Designing a helical minibinder against a Hydatigena taeniaeformis t-SNARE coiled-coil protein

The site on this target, the t-SNARE coiled-coil homology domain-containing protein of Hydatigena taeniaeformis, is a long helical face on which greasy side chains lie among charged and polar ones. A binder has to shield the former from water without stranding the latter. The starting design, 77 residues long, laid two helices along this face. All structures and outcomes here are computed predictions, and none was checked by experiment.

Target sequence: MEDMLESGNPQIFTQSILADTQLARQTLSEIEARHQDIIKLEQSIKELHDMFQDLATLVDSQQETIDKIEYNVDQAKDYIETAKTDVEKAVVYQKKSRKVSRLP

Starting binder: MSEVDKKIKKALEPFREQVKVLLDQIKQLQKQNAKIKKKIPGTKFGDKEEEEKAVKKIERRADALWKVAKNIEKELE

Predicted starting complex, target first:
Amino acid sequence: MEDMLESGNPQIFTQSILADTQLARQTLSEIEARHQDIIKLEQSIKELHDMFQDLATLVDSQQETIDKIEYNVDQAKDYIETAKTDVEKAVVYQKKSRKVSRLP
Amino acid sequence: MSEVDKKIKKALEPFREQVKVLLDQIKQLQKQNAKIKKKIPGTKFGDKEEEEKAVKKIERRADALWKVAKNIEKELE
């Protein structure tokens, strides 16, 4: 440990200090680059999450609207032909979405 | 391995944890988006085509962000 200082070569000691300074600067540059990558990634995830939240809110409100709006213009043209059978609720719709039961 | 590489790896350790958190966030978003995708057929009065396009857009962007996050995770090793 002290042997290098004891040799007293000022040029070797100076080059060691300069190398340490370059090492610190390179280390900071690499850390900063990774930090920027993570910041950009986090921002992109936040933007995507906001987009998803808008979509989820819309879809969820339409689920409630479906229960209250009984007009199914295209469906009435085809099969329901009977608003009278809407009468008490189309429980069938719940069963139609069970077609694929993949666990999450 | 150089001294720079060793110092960089040690200083980047907290970033590895942050990337793991971000990966989890992407995974949760993918799961939630899949749930919304299943709800769209039941919204027969909504604009189903636009909602399906939005779901697919979110799927593609989440997949891309997952790959970016995985690349960053690899660089932090």

Every change was made in the binder. Each design was built from, and compared with, the best one so far, called the parent sequence.

Design 1. Leu22 was changed to Phe, Phe45 to Asp and Leu65 to Thr. Leu22 had touched target Leu41, Glu42 and Ile45; Phe45, target Ile66; and Leu65, target Leu41, Ser44, Ile45 and Leu48. Upon these changes, the complex was predicted to form far less readily. No reliable binding mode emerged. The two leucines had gripped the same patch from different helices, so enlarging one and shrinking the other may have spoiled the fit.

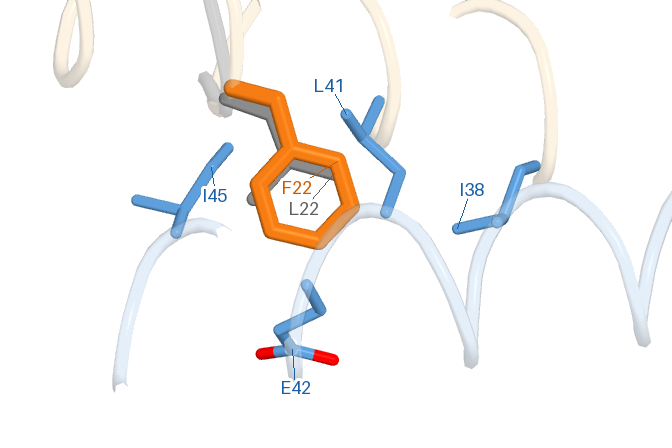
Leu22 to Phe beside target Ile38, Leu41, Glu42 and Ile45, with the old side chain gray, the new one orange and target residues blue. Only one of the repeated predictions is pictured each time, with dashes for its possible hydrogen bonds; the text goes by what most predictions agree on, which may be fewer bonds.

Design 2. Lys7 became Asn, Phe15 became Trp and Ile40 became Val. Phe15 had rested against target Ile31, Arg34, His35 and Ile38, while Ile40 grazed target Val59 and Lys7 had no lasting partner. The three substitutions greatly weakened predicted binding, leaving the binder's placement uncertain. Tryptophan may have been too bulky for the space around Phe15.

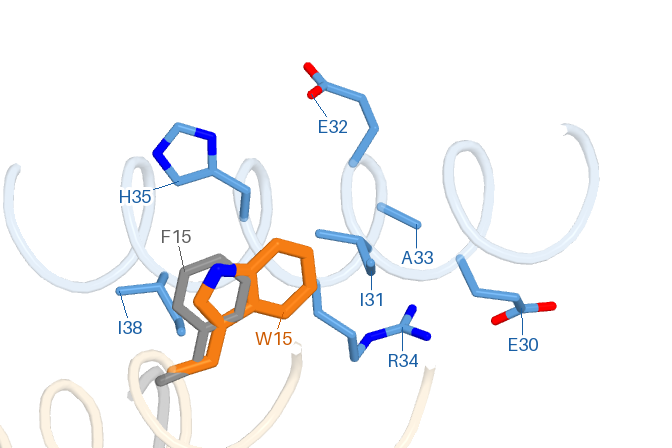
Phe15 to Trp, with target Ile31, Arg34, His35 and Ile38.

Design 3. The changes were Ile8 to Lys, Ala62 to Glu and Leu65 to Phe. Ile8 had met target Thr27, Ala62 had brushed target Leu48, and Leu65 had covered the target's Leu41 to Leu48 patch. The set was expected to impair binding severely, and no dependable complex was found. Charges at two nonpolar positions and a rigid ring at 65 were all plausible causes.

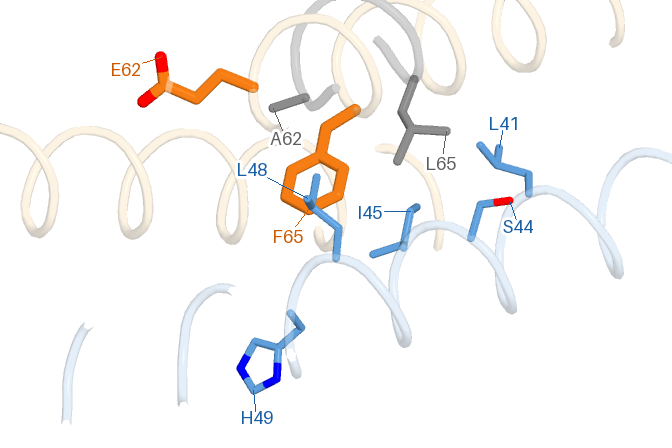
Leu65 to Phe and Ala62 to Glu, with target Leu41, Ser44, Ile45 and Leu48.

Design 4. Asn33 was changed to Gly, Val55 to Leu and Lys56 to Gly. Asn33 had leaned on target Phe52, Val55 had only just reached target Leu55, and Lys56 had no regular contact. With these changes, the modelled complex formed more readily, and this design became the parent sequence. The binder's new Leu55 packed against target Phe52 and Leu55, while Gly33 scarcely reached Phe52 and Gly56 stayed clear. Arg61 gained target Met51, and Ala62 target Leu48 and Phe52, although Val4, Gln32 and Ile36 each lost a contact. A longer side chain at 55 and more room at 33 may have seated the second helix more closely.

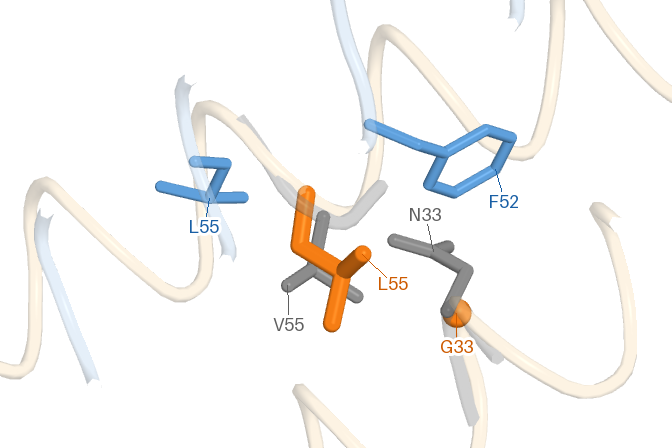
Val55 to Leu and Asn33 to Gly, with target Phe52 and Leu55.

Design 5. Phe45 became Ser, Glu51 became Asn and Ile58 became Leu. In the parent sequence, Phe45 had no steady partner, Glu51 hydrogen-bonded to target Gln62, and Ile58 touched target Met51, Phe52 and Leu55. These substitutions strengthened predicted binding and were carried forward, with those of design 4, as the new parent sequence. Leu58 added target Leu48 to its contacts, Asn51 kept the hydrogen bond while also meeting target Val59, and Ser45 remained free. Nearby packing shifted, with Leu65 gaining target Leu48 and the binder's Leu55 losing target Phe52. Leucine's different branching may have suited this hydrophobic patch, though no change was tested alone.

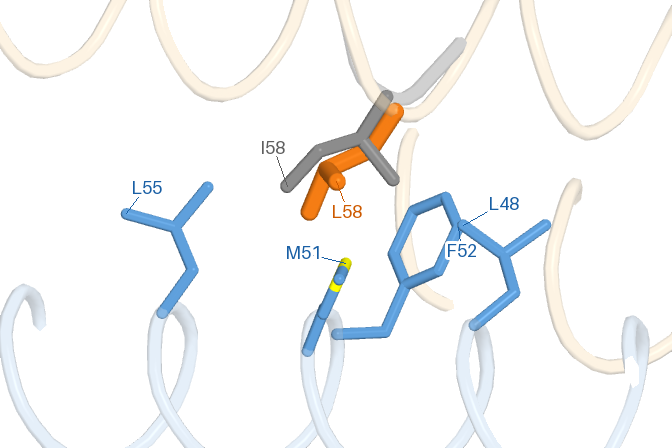
Ile58 to Leu, with target Leu48, Met51, Phe52 and Leu55.

Design 6. The changes were Val4 to Leu, Arg16 to Lys and Gln32 to Phe. Val4 had touched target Leu23 and Gln32 target Phe52, whereas Arg16 lay outside the interface. They made little difference to expected binding and were not kept. Phe32 spread over target Phe52, Gln53 and Ala56, but neither Leu4 nor Lys16 held a contact. The gain and loss may have cancelled, or both may have been peripheral.

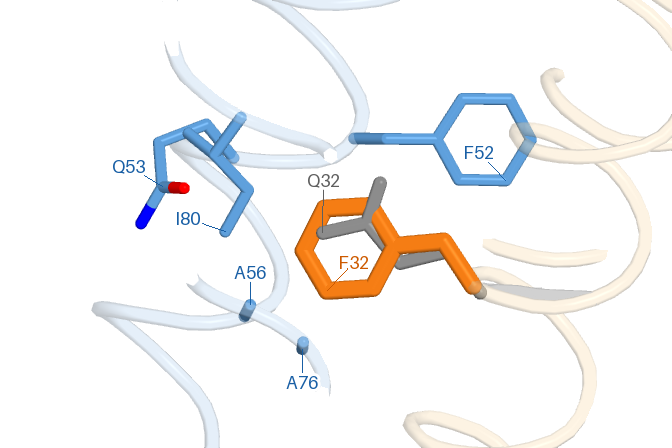
Gln32 to Phe, with target Phe52, Gln53 and Ala56.

Design 7. Ile8 was changed to Asp, Phe15 to Leu and Arg61 to Thr. Ile8 had met target Thr27; Phe15, target Ile31, His35 and Ile38; and Arg61, target Leu48 and Met51. Upon these changes, the complex was computed to form much less readily, with no trustworthy arrangement. Position 8 had again received a charge, and threonine lacked the long stem with which arginine could cover nonpolar surface.

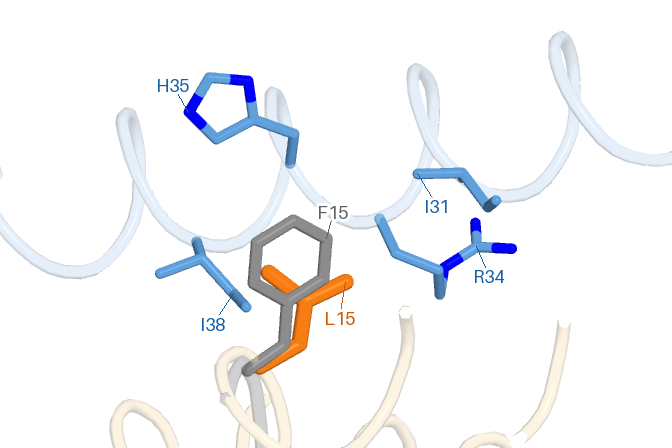
Phe15 to Leu, with target Ile31, Arg34, His35 and Ile38.

Design 8. Leu29 became Phe, Lys44 became Thr and Leu65 became Ile. Leu29 had packed against target Leu48, His49 and Phe52, Leu65 had its four target partners, and Lys44, in the loop, had none. The substitutions weakened predicted binding. Phe29 added target Ile45 and Thr44 found target Ile66, but Ile65 lost target Leu41 and Ile45. Branching next to the backbone may have cost position 65 useful reach.

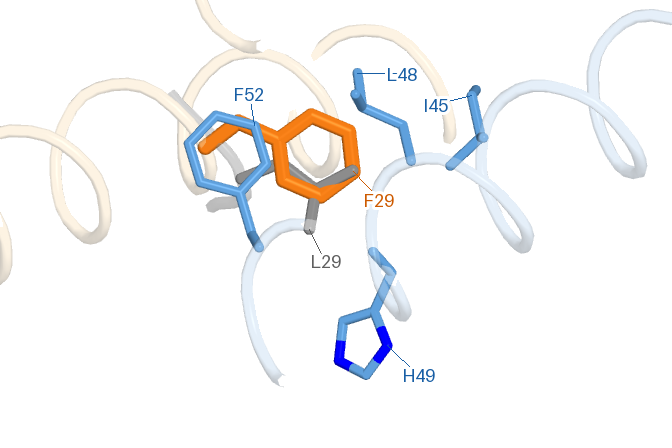
Leu29 to Phe, with target Ile45, Leu48, His49 and Phe52.

Design 9. The changes were Leu12 to Met, Ala54 to Leu and Ala62 to Val. Leu12 had touched target Ile31 and Arg34, Ala54 target Leu55, and Ala62, lightly, target Leu48 and Phe52. Binding was expected to stay about the same, and the parent sequence stood. Met12 and Leu54 kept the old partners and Val62 pressed on target Phe52, but Leu29 and Leu58 both lost target Leu48. The extra bulk apparently just redistributed the packing.

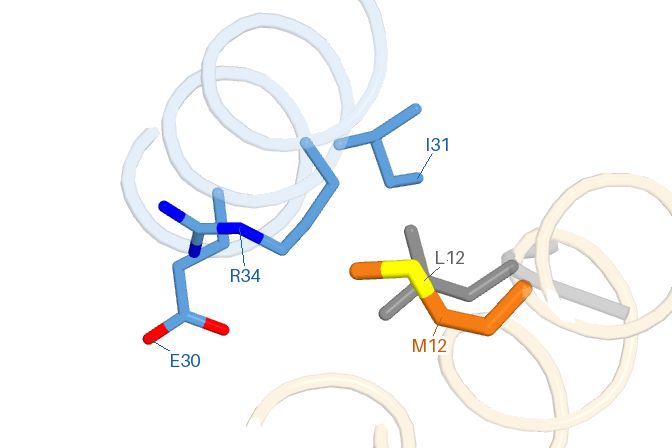
Leu12 to Met, with target Glu30, Ile31 and Arg34.

Design 10. Asn51 was changed to Gly, Arg61 to Lys and Leu65 to Met. Asn51 had engaged target Val59 and Gln62, Arg61 target Leu48 and Met51, and Leu65 its usual patch. With these changes, the modelled complex formed less readily. Met65 kept all of leucine's partners, but Gly51 gave up the hydrogen bond and only skimmed target Leu55. Lys61 lost target Met51, and Leu58 lost target Leu48. These losses together could explain the decline.

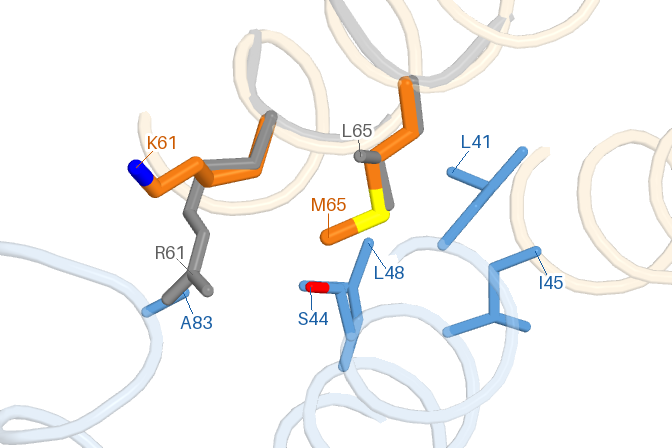
Leu65 to Met and Arg61 to Lys, with target Leu41, Ser44, Ile45 and Leu48.

Design 11. Phe15 became Tyr, Gln32 became Asn and Ala54 became Gly. Phe15 had touched target Ile31, His35 and Ile38; Gln32, target Phe52; and Ala54, target Leu55. The substitutions left predicted binding roughly as it was and were set aside. Tyr15 held target His35 and Ile38, Asn32 and Gly54 made only faint contact, and Ile36 picked up target Phe52. A similar ring seemed acceptable at 15, and the other two contacts seemed dispensable.

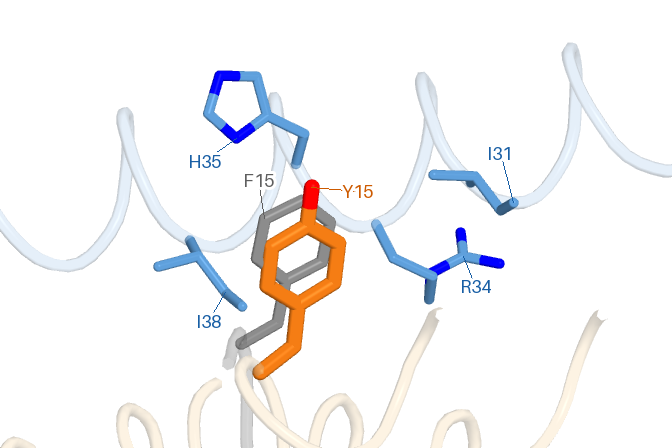
Phe15 to Tyr, with target Ile31, Arg34, His35 and Ile38.

Design 12. The changes were Thr43 to Ser, Asp47 to Ala and Glu59 to Gln. The first two had rested on target Gln62, and Glu59 had grazed target Phe52. They had no clear effect on computed binding, so the parent sequence remained. All three new side chains touched the target only lightly, suggesting that packing in and just after the loop contributed little.

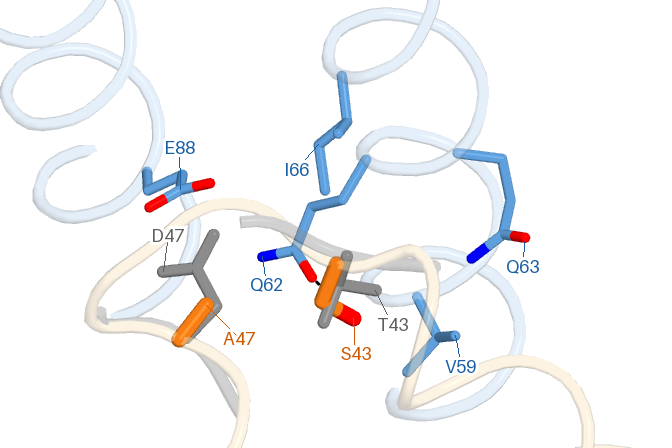
Thr43 to Ser and Asp47 to Ala, with target Val59, Gln62, Gln63 and Ile66.

Design 13. Ala54 was changed to Gly, Glu59 to Asp and Leu65 to Phe. Ala54 had met target Leu55, Glu59 had brushed target Phe52, and Leu65 had covered target Leu41, Ser44, Ile45 and Leu48. Upon these changes, the complex was predicted to form far less readily, and the binder could not be placed with confidence. Gly54 had been tolerated in design 11 and position 59 was marginal, so crowding by Phe65, also present in design 3, was the likeliest cause.

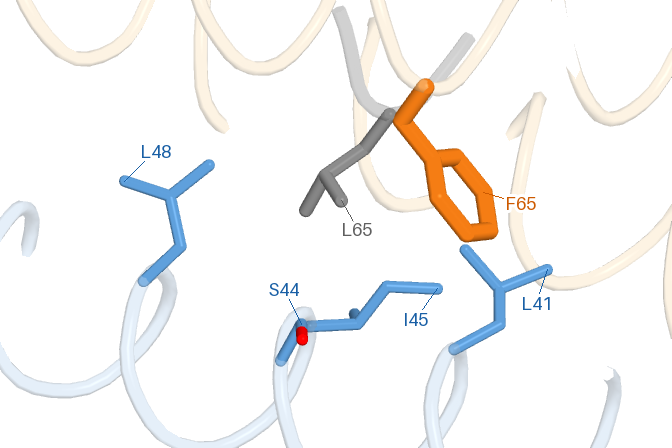
Leu65 to Phe, with target Leu41, Ser44, Ile45 and Leu48.

Design 14. Val4 became Ile, Phe15 became Ala and Ala54 became Glu. Val4 had touched target Leu23; Phe15, target Ile31, His35 and Ile38; and Ala54, target Leu55. The substitutions sharply weakened predicted binding. The binder shifted, bringing Ile4 to target Arg34 and Ala15 near target Leu48, while Ile8 left target Thr27 and Glu54 found no partner. Losing the ring may have removed an anchor, and a charge beside target Leu55 may have added to the cost.

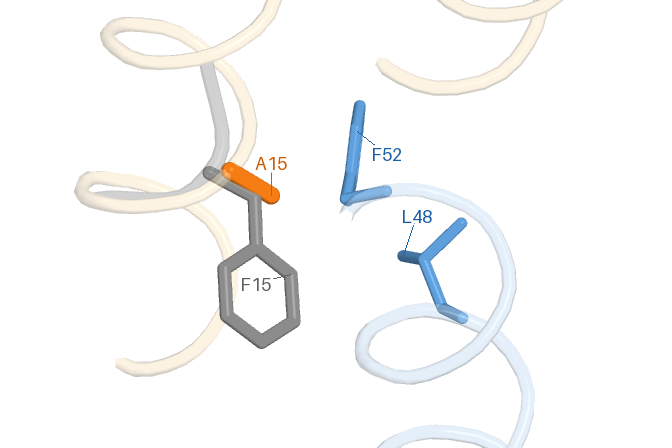
Phe15 to Ala, with target Leu48 and Phe52.

Design 15. The changes were Phe15 to Leu, Thr43 to Ser and Ile72 to Lys. Phe15 had the same three partners, Thr43 had met target Gln62, and Ile72 target Asp37 and Leu41. Expected binding was essentially unaltered, and the changes were dropped. Leu15 retained target His35 and Ile38, Ser43 made only glancing contact, and Lys72 traded target Leu41 for a salt bridge with target Asp37. Leucine could evidently serve at 15, which pointed to Asp8 or Thr61 as the trouble in design 7.

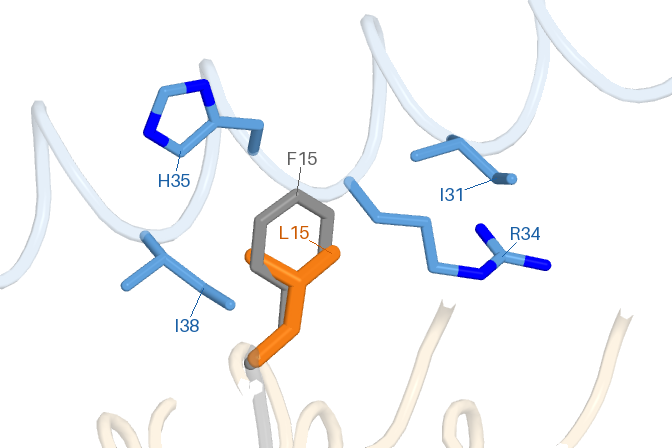
Phe15 to Leu, with target Ile31, Arg34, His35 and Ile38.

Design 16. Asp47 was changed to Met, Leu65 to Asn and Glu75 to Tyr. Asp47 had touched target Gln62, Leu65 the Leu41 to Leu48 patch, and Glu75 target Arg34. With these changes, the computed complex formed less readily. Met47 and Tyr75 kept the old partners, while Asn65 hydrogen-bonded to target Ser44 but lost target Leu48. Among other shifts, Asn51 lost target Val59. The new hydrogen bond may not have repaid burying a short amide among nonpolar groups.

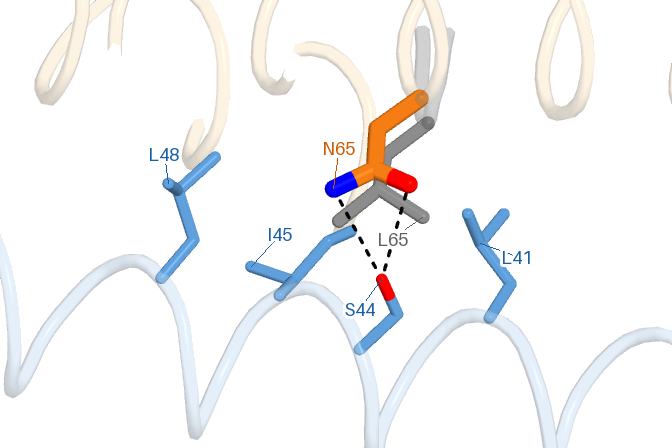
Leu65 to Asn, with target Leu41, Ser44, Ile45 and Leu48.

Design 17. Leu22 became Met, Thr43 became Ser and Glu77 became Asn. Leu22 had packed against target Leu41, Glu42 and Ile45, Thr43 against target Gln62, and Glu77 against nothing. The substitutions left predicted binding much as before and were not adopted. Met22 kept those partners and added target Ile38, while Ser43 loosened and Asn77 stayed free. Flexible methionine seemed to fit where the ring of design 1 may not have.

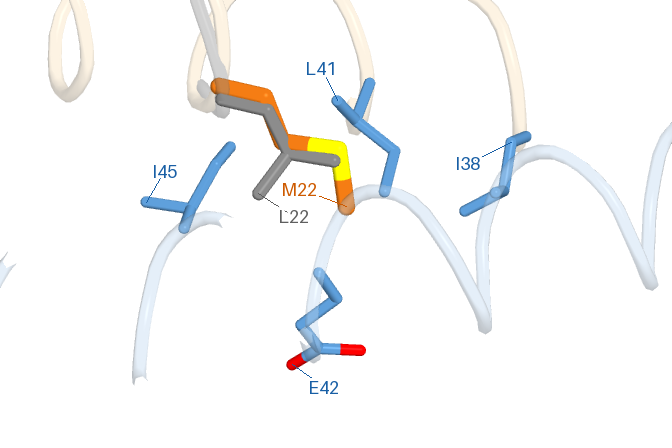
Leu22 to Met, with target Ile38, Leu41, Glu42 and Ile45.

Design 18. The changes were Gln25 to Trp, Lys39 to Arg and Leu65 to Gln. Gln25 had skimmed target Ile45, Lys39 had a salt bridge with target Asp60 and a backbone hydrogen bond to target Gln63, and Leu65 had its four partners. Modelled binding was about equal, leaving the parent sequence in place. Trp25 covered target Ile45, Lys46 and His49, Arg39 kept only the hydrogen bond, and Gln65 lost only target Ile45. Glutamine, longer than asparagine, still reached target Leu48, and Trp25 may have offset the losses.

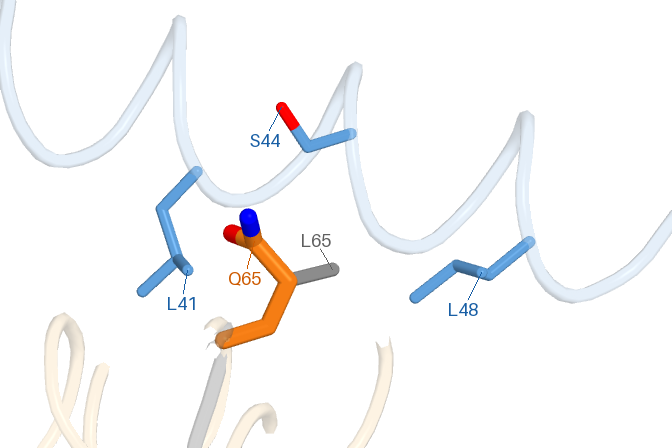
Leu65 to Gln, with target Leu41, Ser44 and Leu48.

Design 19. Ile36 was changed to Val, Ile40 to Asn and Arg61 to Gln. Ile36 had touched target Leu55, Ala56 and Val59; Ile40, target Val59; and Arg61, target Leu48 and Met51. Upon these changes, the complex was predicted to form much less readily, and no credible binding mode remained. All three plausibly stripped cover from the target's nonpolar stripe, so the cost could not be assigned to one.

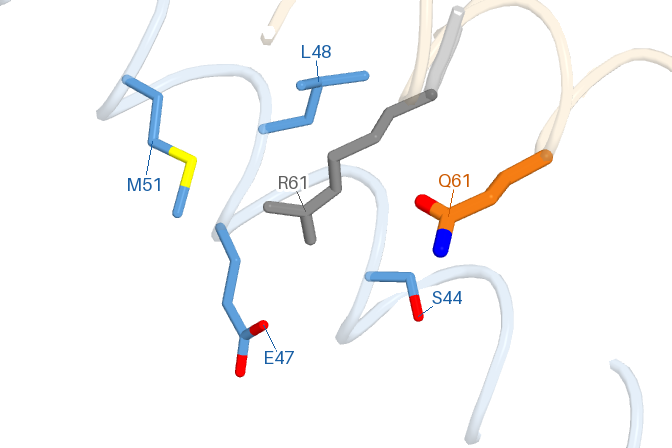
Arg61 to Gln, with target Ser44, Glu47, Leu48 and Met51.

The best overall was design 5, which combined Gly33, Ser45, Asn51, Leu55, Gly56 and Leu58. Its predicted binding was far better than the starting binder's, and its interface was modelled with confidence.

Final binder: MSEVDKKIKKALEPFREQVKVLLDQIKQLQKQGAKIKKKIPGTKSGDKEENEKALGKLERRADALWKVAKNIEKELE

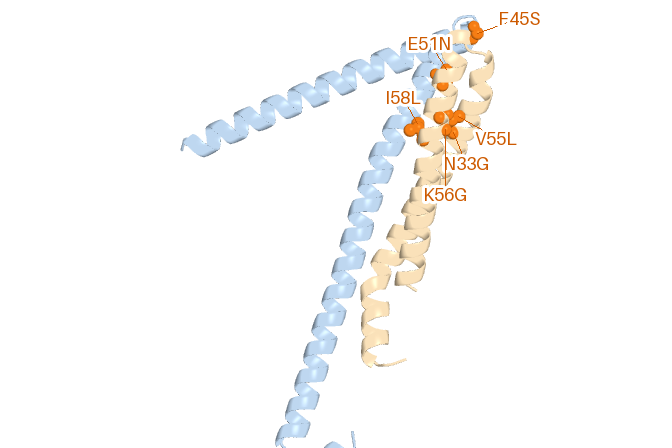
The final complex, with the target pale blue, the binder pale orange and side chains that differ from the start as orange spheres.

The predictions favored continuous, closely fitted nonpolar cover along the target's stripe from Ile31 to Val59. On the binder's first helix, this meant Ile8, a medium to large side chain at 15 (Phe, Tyr or Leu), Leu or Met at 22, and Leu29, Ile36 and Ile40. On the second, it meant leucines at 55, 58 and 65, with Arg61 lying over target Leu48 and Met51 and Asn51 hydrogen-bonding to target Gln62. Positions 32, 43 and 47 were forgiving, and neither salt bridges nor extra contacts at the edges brought a clear predicted gain.

Because changes came in groups, the cautions are inferences. The predictions disfavored a charge at 8, Trp or Ala at 15, Phe at 22, replacement of Arg61, and trimming Ile36 and Ile40 together. At 65, they argued most strongly against Phe, and no replacement for leucine appeared in an improved design.